Client: The site on this target, a FeoA domain protein from the Terrabacteria group, features an arginine amid a largely hydrophobic strand. My binder is an antibody Fv.

Target: MPLSMVSEGSEVEVARITGKTETRKHLENLGFVQGAKVKVLSEVNGDLIVVVKGVRVAIGKDMANKIMI

Starting Fv: VH: QVQLLESGGKLVKPGGSLRLSCAASGFTLSKDPMIWIRQAPGKGLEWISYINSDGNKLIYADSLMGRFTISRDNAKNSLYLQMNSLRTEDTAVYYCARDAYRPFSPGIYILTIEHWGQGTLVTVSS VL: DIVMTQSPLSLPVTPGEPASISCRSSQSLSSDYRGSSLEWYLQKPGQSPQLLIYLASKRLSGVPDRFSGSGSGTDFTLKISRVEAEDAGVYYCMQSRDFISTFGGGTKVEIK

This is the structural model for those sequences.
């Protein structure tokens, strides 16, 4: 399922990244790689605040939809 | 220019209640998470409460023991902290702060506590 | 909670000399190609804190380049290459890895 569907307070593991090659490489460079742990801190309508690779980031719904759990 | 201004700090007796306000200007409050941070006289900084942009996610430091309530009124561009059952150890300058979005990459932002108000002093003493 | 430990507690400095402030976290703040979830603040006398450094090493716009942050994992350092009188105040590190951020105890930099 996409990361945008994950509930607040959950820790999940990235399965894969979808979308165009440039988008996929971009997300992988940010730390969204297969096996990476992602902690969802807050969620509003699919926009997420998460911790990945020790960085707290906000990710928009469209970008979170490309990160498969 | 971004400004945050706290108000409502005063002397109260232990067991009392007090409501702090934080008025925001130079930005739209409804788009940003907001935080209360306090500093006891001569002491360090303590994060105490958070509210997300919609107001439906509220977080508190365990040290508050459920005695405080954060809220926001986005129509008035204002943040509030209701403090109940006040104790002498709650004596501090109370700051409101903006957890500001900083662009990092396409569709990705990092959050930093960049903008702080000037603080309002709460003294809890008999 | 992640405990942040700063040293020294007080740092008297002669103007023009370098200063170095240490911050240690009880848990890794992770270091990767994006940096670590560690911020540095300065609180000048009578003022609210101001952000200097984020992601352990990135200077906020308008912060002089004499300030630099470094470190990874659990050990972090703020350096001031040449201290000026306006640099006096209390420096705090803060972790932003967890939702509940925690601050170090502070380092008071005094100009002598």
């Amino acid at each position: 399922m996409p990361l945008s569907m994950v509930s607040e307070g959950s820790e999940v593991e990235v399965a894969r990244i979808t979308g165009k090659t440039e988008t996929r490489k971009h997300l992988e460079n940010l730390g969204f790689v297969q096996g990476a742990k992602v902690k969802v801190l807050s969620e509003v309508n699919g926009d997420l605040i998460v911790v990945v690779k020790g960085v707290r980031v906000a990710i928009g719904k469209d970008m979170a939809n490309k990160i498969m759990i | 220019q971004v400004q945050l201004l706290e108000s409502g700090g005063k002397l109260v007796k232990p067991g009392g209640s007090l409501r702090l306000s934080c008025a925001a200007s130079g930005f739209t409050l409804s788009k940003d998470p907001m935080i209360w941070i306090r500093q006891a006289p001569g002491k360090g900084l303590e994060w105490i409460s958070y509210i997300n942009s919609d107001g439906n996610k509220l977080i508190y430091a365990d040290s508050l023991m459920g005695r405080f309530t954060i809220s926001r009124d986005n129509a008035k561009n204002s943040l509030y902290l209701q403090m109940n059952s006040l104790r002498t150890e709650d004596t501090a300058v109370y700051y409101c702060a903006r957890d500001a979005y900083r662009p990092f990459s396409p569709g990705i932002y990092i959050l930093t506590i960049e903008h702080w108000g000037q603080g309002t002093l709460v003294t809890v003493s008999s | 909670d992640i405990v942040m430990t700063q040293s020294p507690l007080s740092l008297p400095v002669t103007p023009g000399e370098p200063a170095s402030i240490s911050c240690r976290s009880s848990q890794s703040l992770s270091s990767d190609y994006r940096g670590s979830s560690l911020e540095w603040y300065l609180q000048k006398p009578g003022q609210s804190p101001q952000l200097l450094i984020y992601l352990a090493s990135k200077r906020l716009s308008g912060v002089p380049d004499r300030f630099s942050g470094s470190g990874s994992g659990t050990d972090f350092t703020l350096k001031i290459s040449r201290v000026e009188a306006e640099d006096a105040g209390v420096y705090y590190c803060m972790q932003s890895r967890d939702f509940i951020s925690t601050f170090g105890g502070g380092t008071k930099v005094e100009i002598k």

Consultant: That is target R56. Numbering is sequential along each chain; HC and LC mark the binder's heavy and light chains. All structures and binding shifts here are computed, with no measurement to confirm them. Each step is compared with the reference, the best design so far.

Client: HC K57 in CDR-H2 forms a salt bridge with target E8, and HC S105 in CDR-H3 hydrogen-bonds to target H26. Is HC K57F + HC S105R an upgrade or a downgrade?

Consultant: A predicted downgrade, with no reliable pose. Phenylalanine cannot pair with a charge, and arginine may crowd the target's helix, but either change could be responsible.

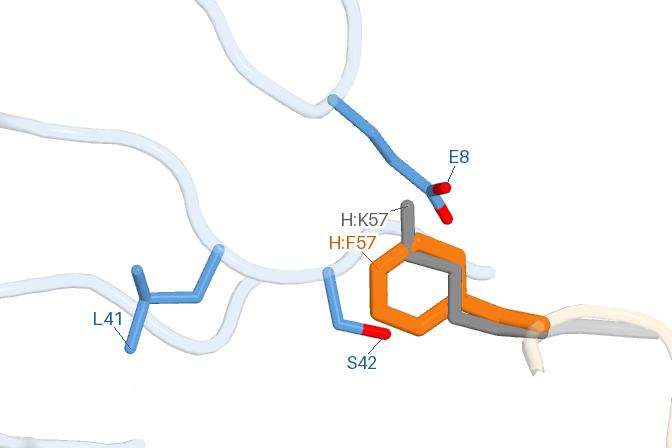
HC K57F overlaid on the reference pose near target E8, L41 and S42, with old side chains gray, new ones orange and target residues blue. Dashes in these pictures mark polar contacts in a single prediction; some don't hold up in repeat predictions, and the text doesn't count them.

Client: HC D99 pairs with target R56, HC P106 rests on target H26, and LC R97 in CDR-L3 lies against target G54. Tag HC D99A + HC P106A + LC R97V: better, worse or tie?

Consultant: Worse, as modelled, and the placement is uncertain. Alanine may leave target R56 without its countercharge.

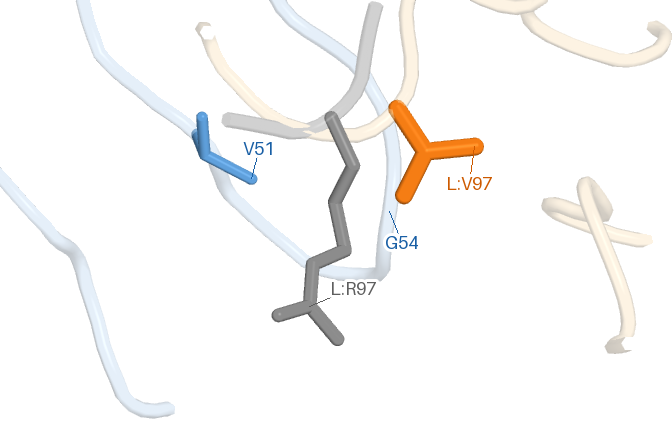
LC R97V beside target V51 and G54.

Client: LC Y33 in CDR-L1 leans on target N29 and L30. Rate HC D99N + LC Y33F + LC R97Y: helps, hurts or neutral?

Consultant: It hurts, by prediction, leaving no dependable pose. Asparagine keeps aspartate's shape without its charge, again suggesting that the salt bridge matters, though nothing isolates it.

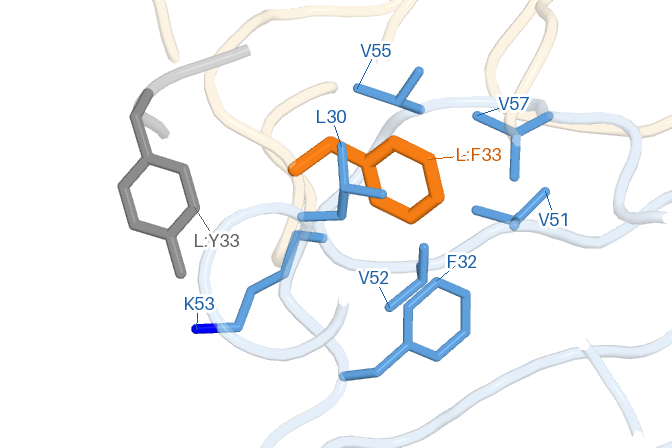
LC Y33F overlaid on the reference pose near target L30, V52 and K53.

Client: HC I110 only grazes target V55, R56 and V57. Does HC I110V + LC Y33L push affinity up or down?

Consultant: Down, computationally, with no settled pose. Both changes trim a side chain, but the contacts don't explain the loss.

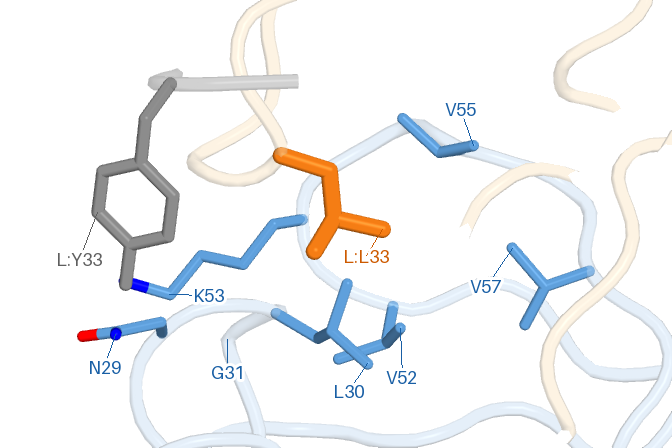
LC Y33L overlaid on the reference pose near target N29, L30 and K53.

Client: HC I108 nestles against target L30, V57 and I59. LC R34 contacts target L30 and V55 and hydrogen-bonds to the target V52 backbone. How does HC I108V + LC R34K look?

Consultant: Poor; predicted binding deteriorates and the pose is doubtful. Lysine keeps the charge but lacks arginine's flat, multi-donor tip, which may suit this stretch of backbone.

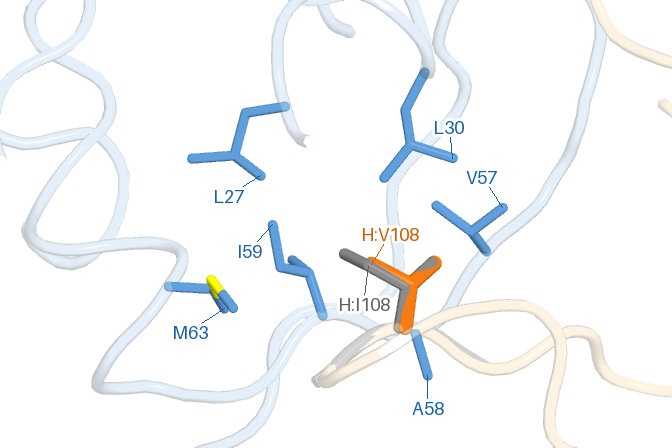
HC I108V among target L30, V57 and I59.

Client: HC D54 skims target V44, HC F104 covers target L30, and HC G107 bonds backbone to backbone with target G60. What's the likely effect of HC D54Y + HC F104K + HC G107D?

Consultant: Likely a loss in binding; no convincing pose emerges. Lysine puts charge beside a leucine, and the glycine's close approach may leave no room for a side chain.

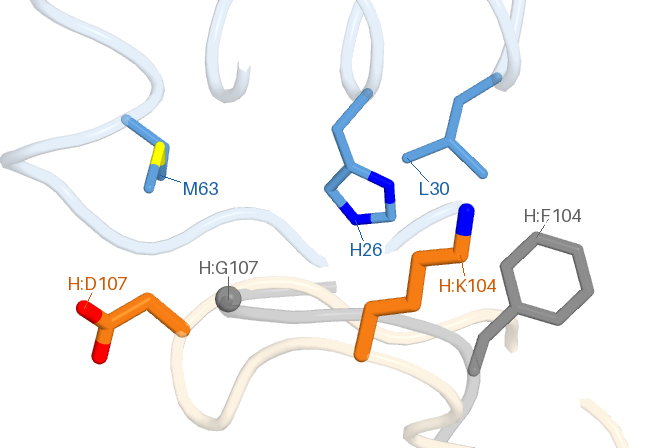
HC G107D and HC F104K near target H26, L30 and M63.

Client: HC N56 has no lasting target contact. Is HC N56F + HC F104V + LC R34Y an upgrade or a downgrade?

Consultant: Neither; a sideways move in the prediction. HC F56 and HC V104 make no stable contact, and LC D32 loses its salt bridge to target K53. LC Y34 hydrogen-bonds to the target L30 backbone and spreads over target L30, V52, V55 and V57, perhaps compensating.

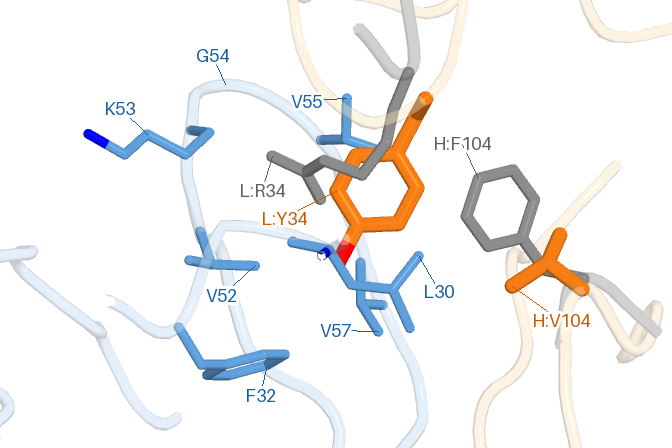
LC R34Y and HC F104V near target L30, V52, V55 and V57.

Client: HC P33 in CDR-H1 brushes target I49. HC L111 sits against target I49 and R56, with a backbone hydrogen bond to the latter. How would you tag HC P33R + HC S105A + HC L111V?

Consultant: Worse, in the model, with no trustworthy pose. Valine may fall short of target I49, and the new arginine could crowd it.

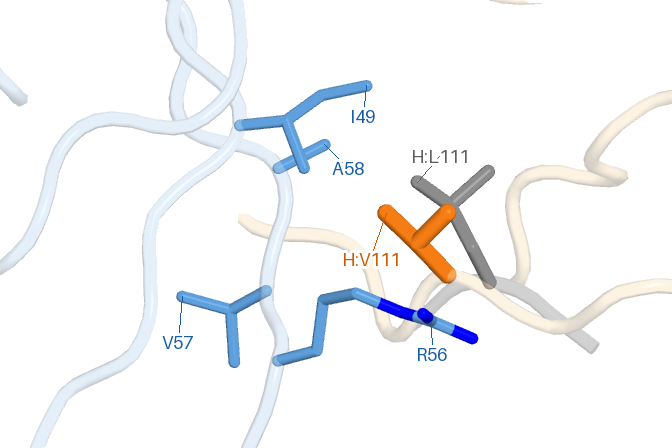
HC L111V beside target I49, R56 and A58.

Client: LC G35 scarcely reaches target V55. How do you rate HC P33N + LC Y33E + LC G35I?

Consultant: Neutral, as computed. HC N33 still just brushes target I49, and LC E33 has no steady partner. LC I35 takes over target V55 from LC R34, HC I108 trades target I59 for L27, and HC S105 loses its hydrogen bond. Gains and losses seem to cancel.

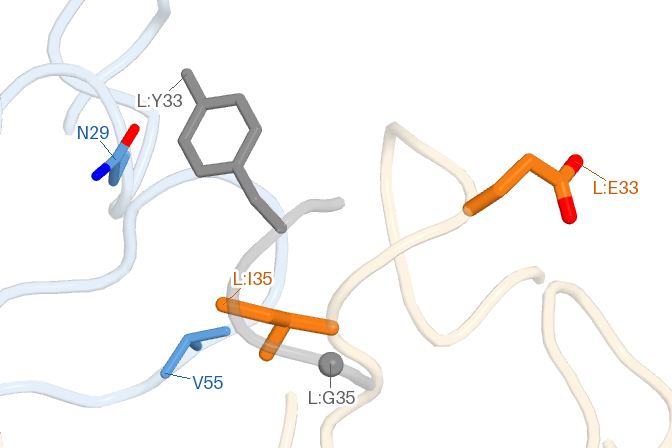
LC Y33E and LC G35I near target N29 and V55, with the old binder overlaid on the new pose.

Client: Back to HC P106, on target H26, and LC R34, by target V52. Does HC P106G + LC R34H move affinity up or down?

Consultant: Down, the prediction says, and the pose is unresolved. Glycine may loosen a loop that proline braces, while histidine may lack the reach of arginine or tyrosine.

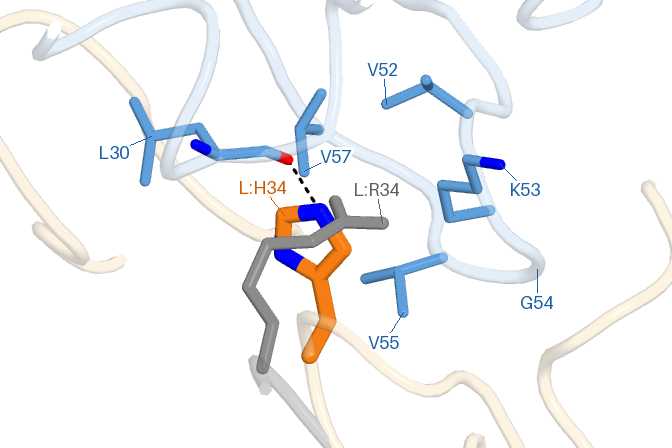
LC R34H near target L30, V52 and V55.

Client: The reference still has LC D32 paired with target K53. How does HC D54E + HC G107Y + LC D32V look?

Consultant: Poor; modelled binding weakens, with no clear placement. Valine cannot form that salt bridge, and tyrosine adds bulk where backbones meet. Either could contribute.

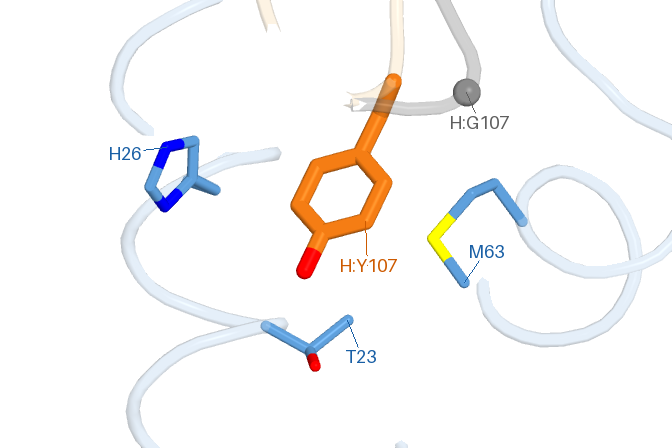
HC G107Y near target T23, H26 and M63.

Client: What's the likely effect of HC P33Q + HC K57Q, at the positions facing target I49 and E8?

Consultant: Likely a gain in binding, so this becomes the reference. HC Q33 now settles against target I49, and HC Q57 exchanges the salt bridge for a hydrogen bond to the target L41 backbone. Glutamine's uncharged reach plausibly suits both places, though the credit can't be divided.

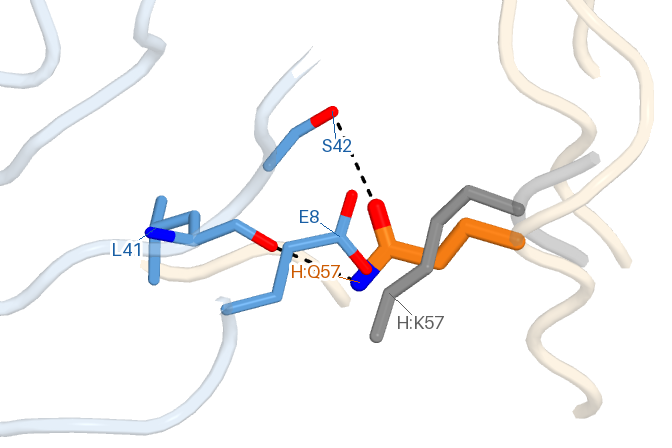
HC K57Q near target E8, L41 and S42.

Client: HC F104 still covers target L30, LC S96 makes a backbone hydrogen bond to target R56, and LC F99 rests on target L41. Is HC F104M + LC S96T + LC F99D an upgrade or a downgrade?

Consultant: An expected downgrade, without a firm pose. Aspartate is a poor partner for leucine, and threonine's methyl might disturb the bond to target R56.

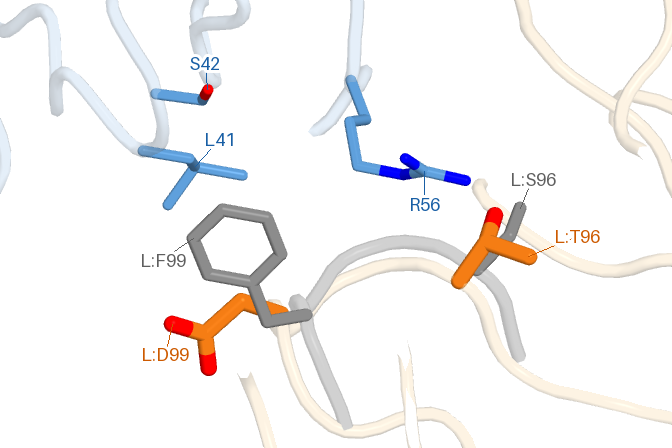
LC F99D and LC S96T overlaid on the reference pose near target L41, S42 and R56.

Client: LC S37 hydrogen-bonds to the target G54 backbone. Which tag fits HC G107P + LC S37K + LC S96T?

Consultant: Worse, by a large predicted margin, with no credible pose. Proline has no backbone NH and restricts the loop, while lysine is much longer than serine. Together they may disrupt backbone bonding on both chains.

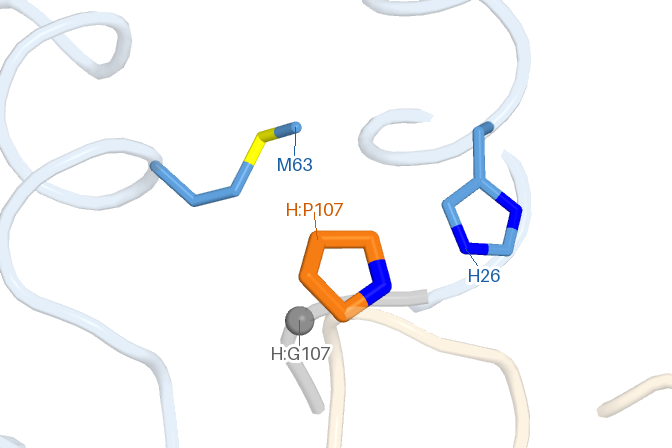
HC G107P near target H26 and M63.

Client: HC Y101 lies on target A58, HC S105 bonds to target H26, and LC R97 meets target G54. Your rating for HC Y101R + HC S105G + LC R97L?

Consultant: It helps greatly, by prediction, and becomes the reference. HC R101 and HC G105 hardly touch their old partners, while LC L97 keeps contact with target G54. HC N52 gains a hydrogen bond to target S42, HC I108 reaches target M63, and HC Y109 gains packing on target A58. Glycine may let the loop seat better, and leucine may fit where valine or tyrosine doesn't, but the changes come together.

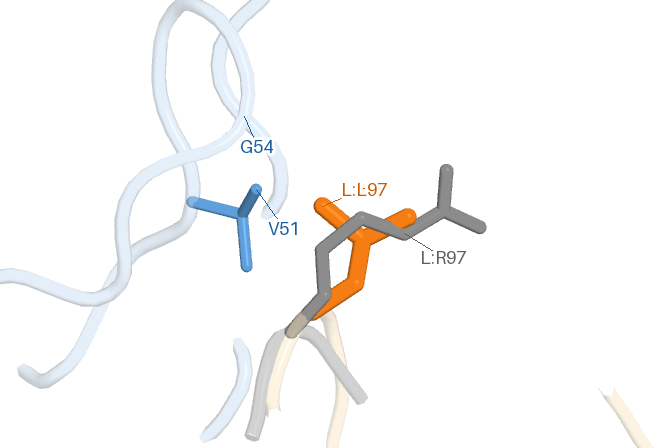
LC R97L beside target V51 and G54.

Client: Now HC F104 touches target L30 and bonds through its backbone to target H26. HC I108 contacts target H26, L27, L30, V57, I59 and M63. LC Y33 lies on target N29 and L30, bonding to the former's backbone. Does HC F104I + HC I108T + LC Y33D push affinity up or down?

Consultant: Up, as modelled, making it the reference. HC I104 stays on target L30. HC T108 hydrogen-bonds to target H26 while retaining L30 and I59. LC D33 disengages, LC D98 gains contact with target L41, and HC L111 loses its backbone bond to target R56. Threonine's hydroxyl, which valine lacks, may suit this partly polar spot, though its share is unknown.

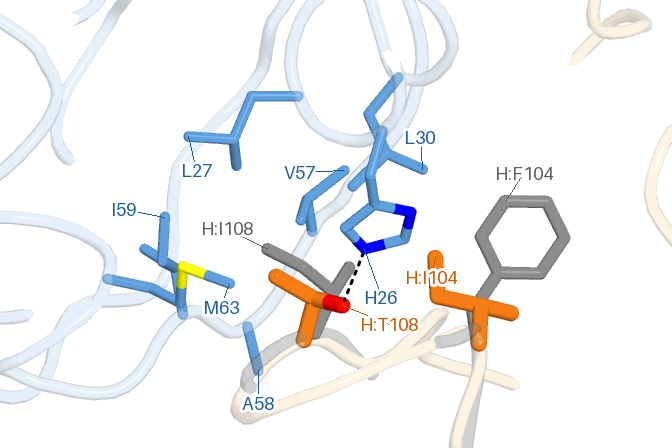
HC I108T and HC F104I near target H26, L30 and I59.

Client: Which design is best overall?

Consultant: That one, with a confidently modelled interface and far better predicted binding than the start. It carries HC P33Q + HC K57Q + HC Y101R + HC F104I + HC S105G + HC I108T + LC Y33D + LC R97L.

Final Fv: VH: QVQLLESGGKLVKPGGSLRLSCAASGFTLSKDQMIWIRQAPGKGLEWISYINSDGNQLIYADSLMGRFTISRDNAKNSLYLQMNSLRTEDTAVYYCARDARRPIGPGTYILTIEHWGQGTLVTVSS VL: DIVMTQSPLSLPVTPGEPASISCRSSQSLSSDDRGSSLEWYLQKPGQSPQLLIYLASKRLSGVPDRFSGSGSGTDFTLKISRVEAEDAGVYYCMQSLDFISTFGGGTKVEIK

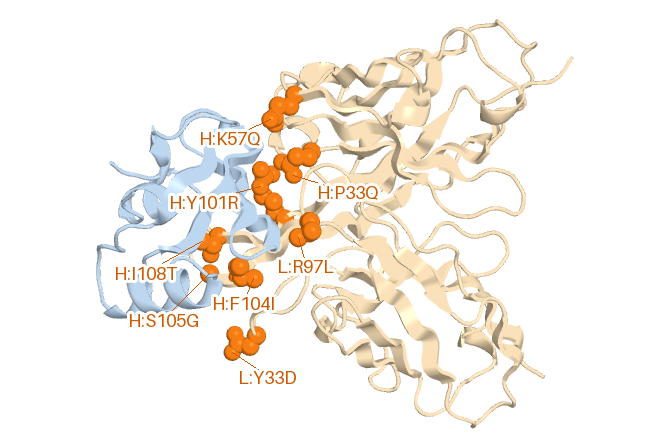
The final complex, target pale blue and binder pale orange, with side chains that differ from the start as orange spheres.

Client: So what does this target want?

Consultant: The predictions favor backbone pairing, HC G107 with target G60 and HC Y109 with target A58, plus an acid, HC D99, at target R56. Small LC S37 and LC S96 bond to target G54 and R56, while long LC R34 reaches the target L30, V52 and K53 backbones.

They also favor nonpolar cover: HC I104 on target L30, HC P106 on target M63, HC L111 on target I49, LC L97 on target G54 and LC F99 on target L41. Uncharged polar groups suit HC 33, 57 and 108, and glycine suits HC 105. The starting salt bridges to target E8 and K53 and the ring at LC 33 appear dispensable.

Although every step combines changes, the predictions argue for avoiding any side chain at HC 107, loss of the charge at HC 99 or the proline at HC 106, threonine at LC 96, and lysine or histidine at LC 34.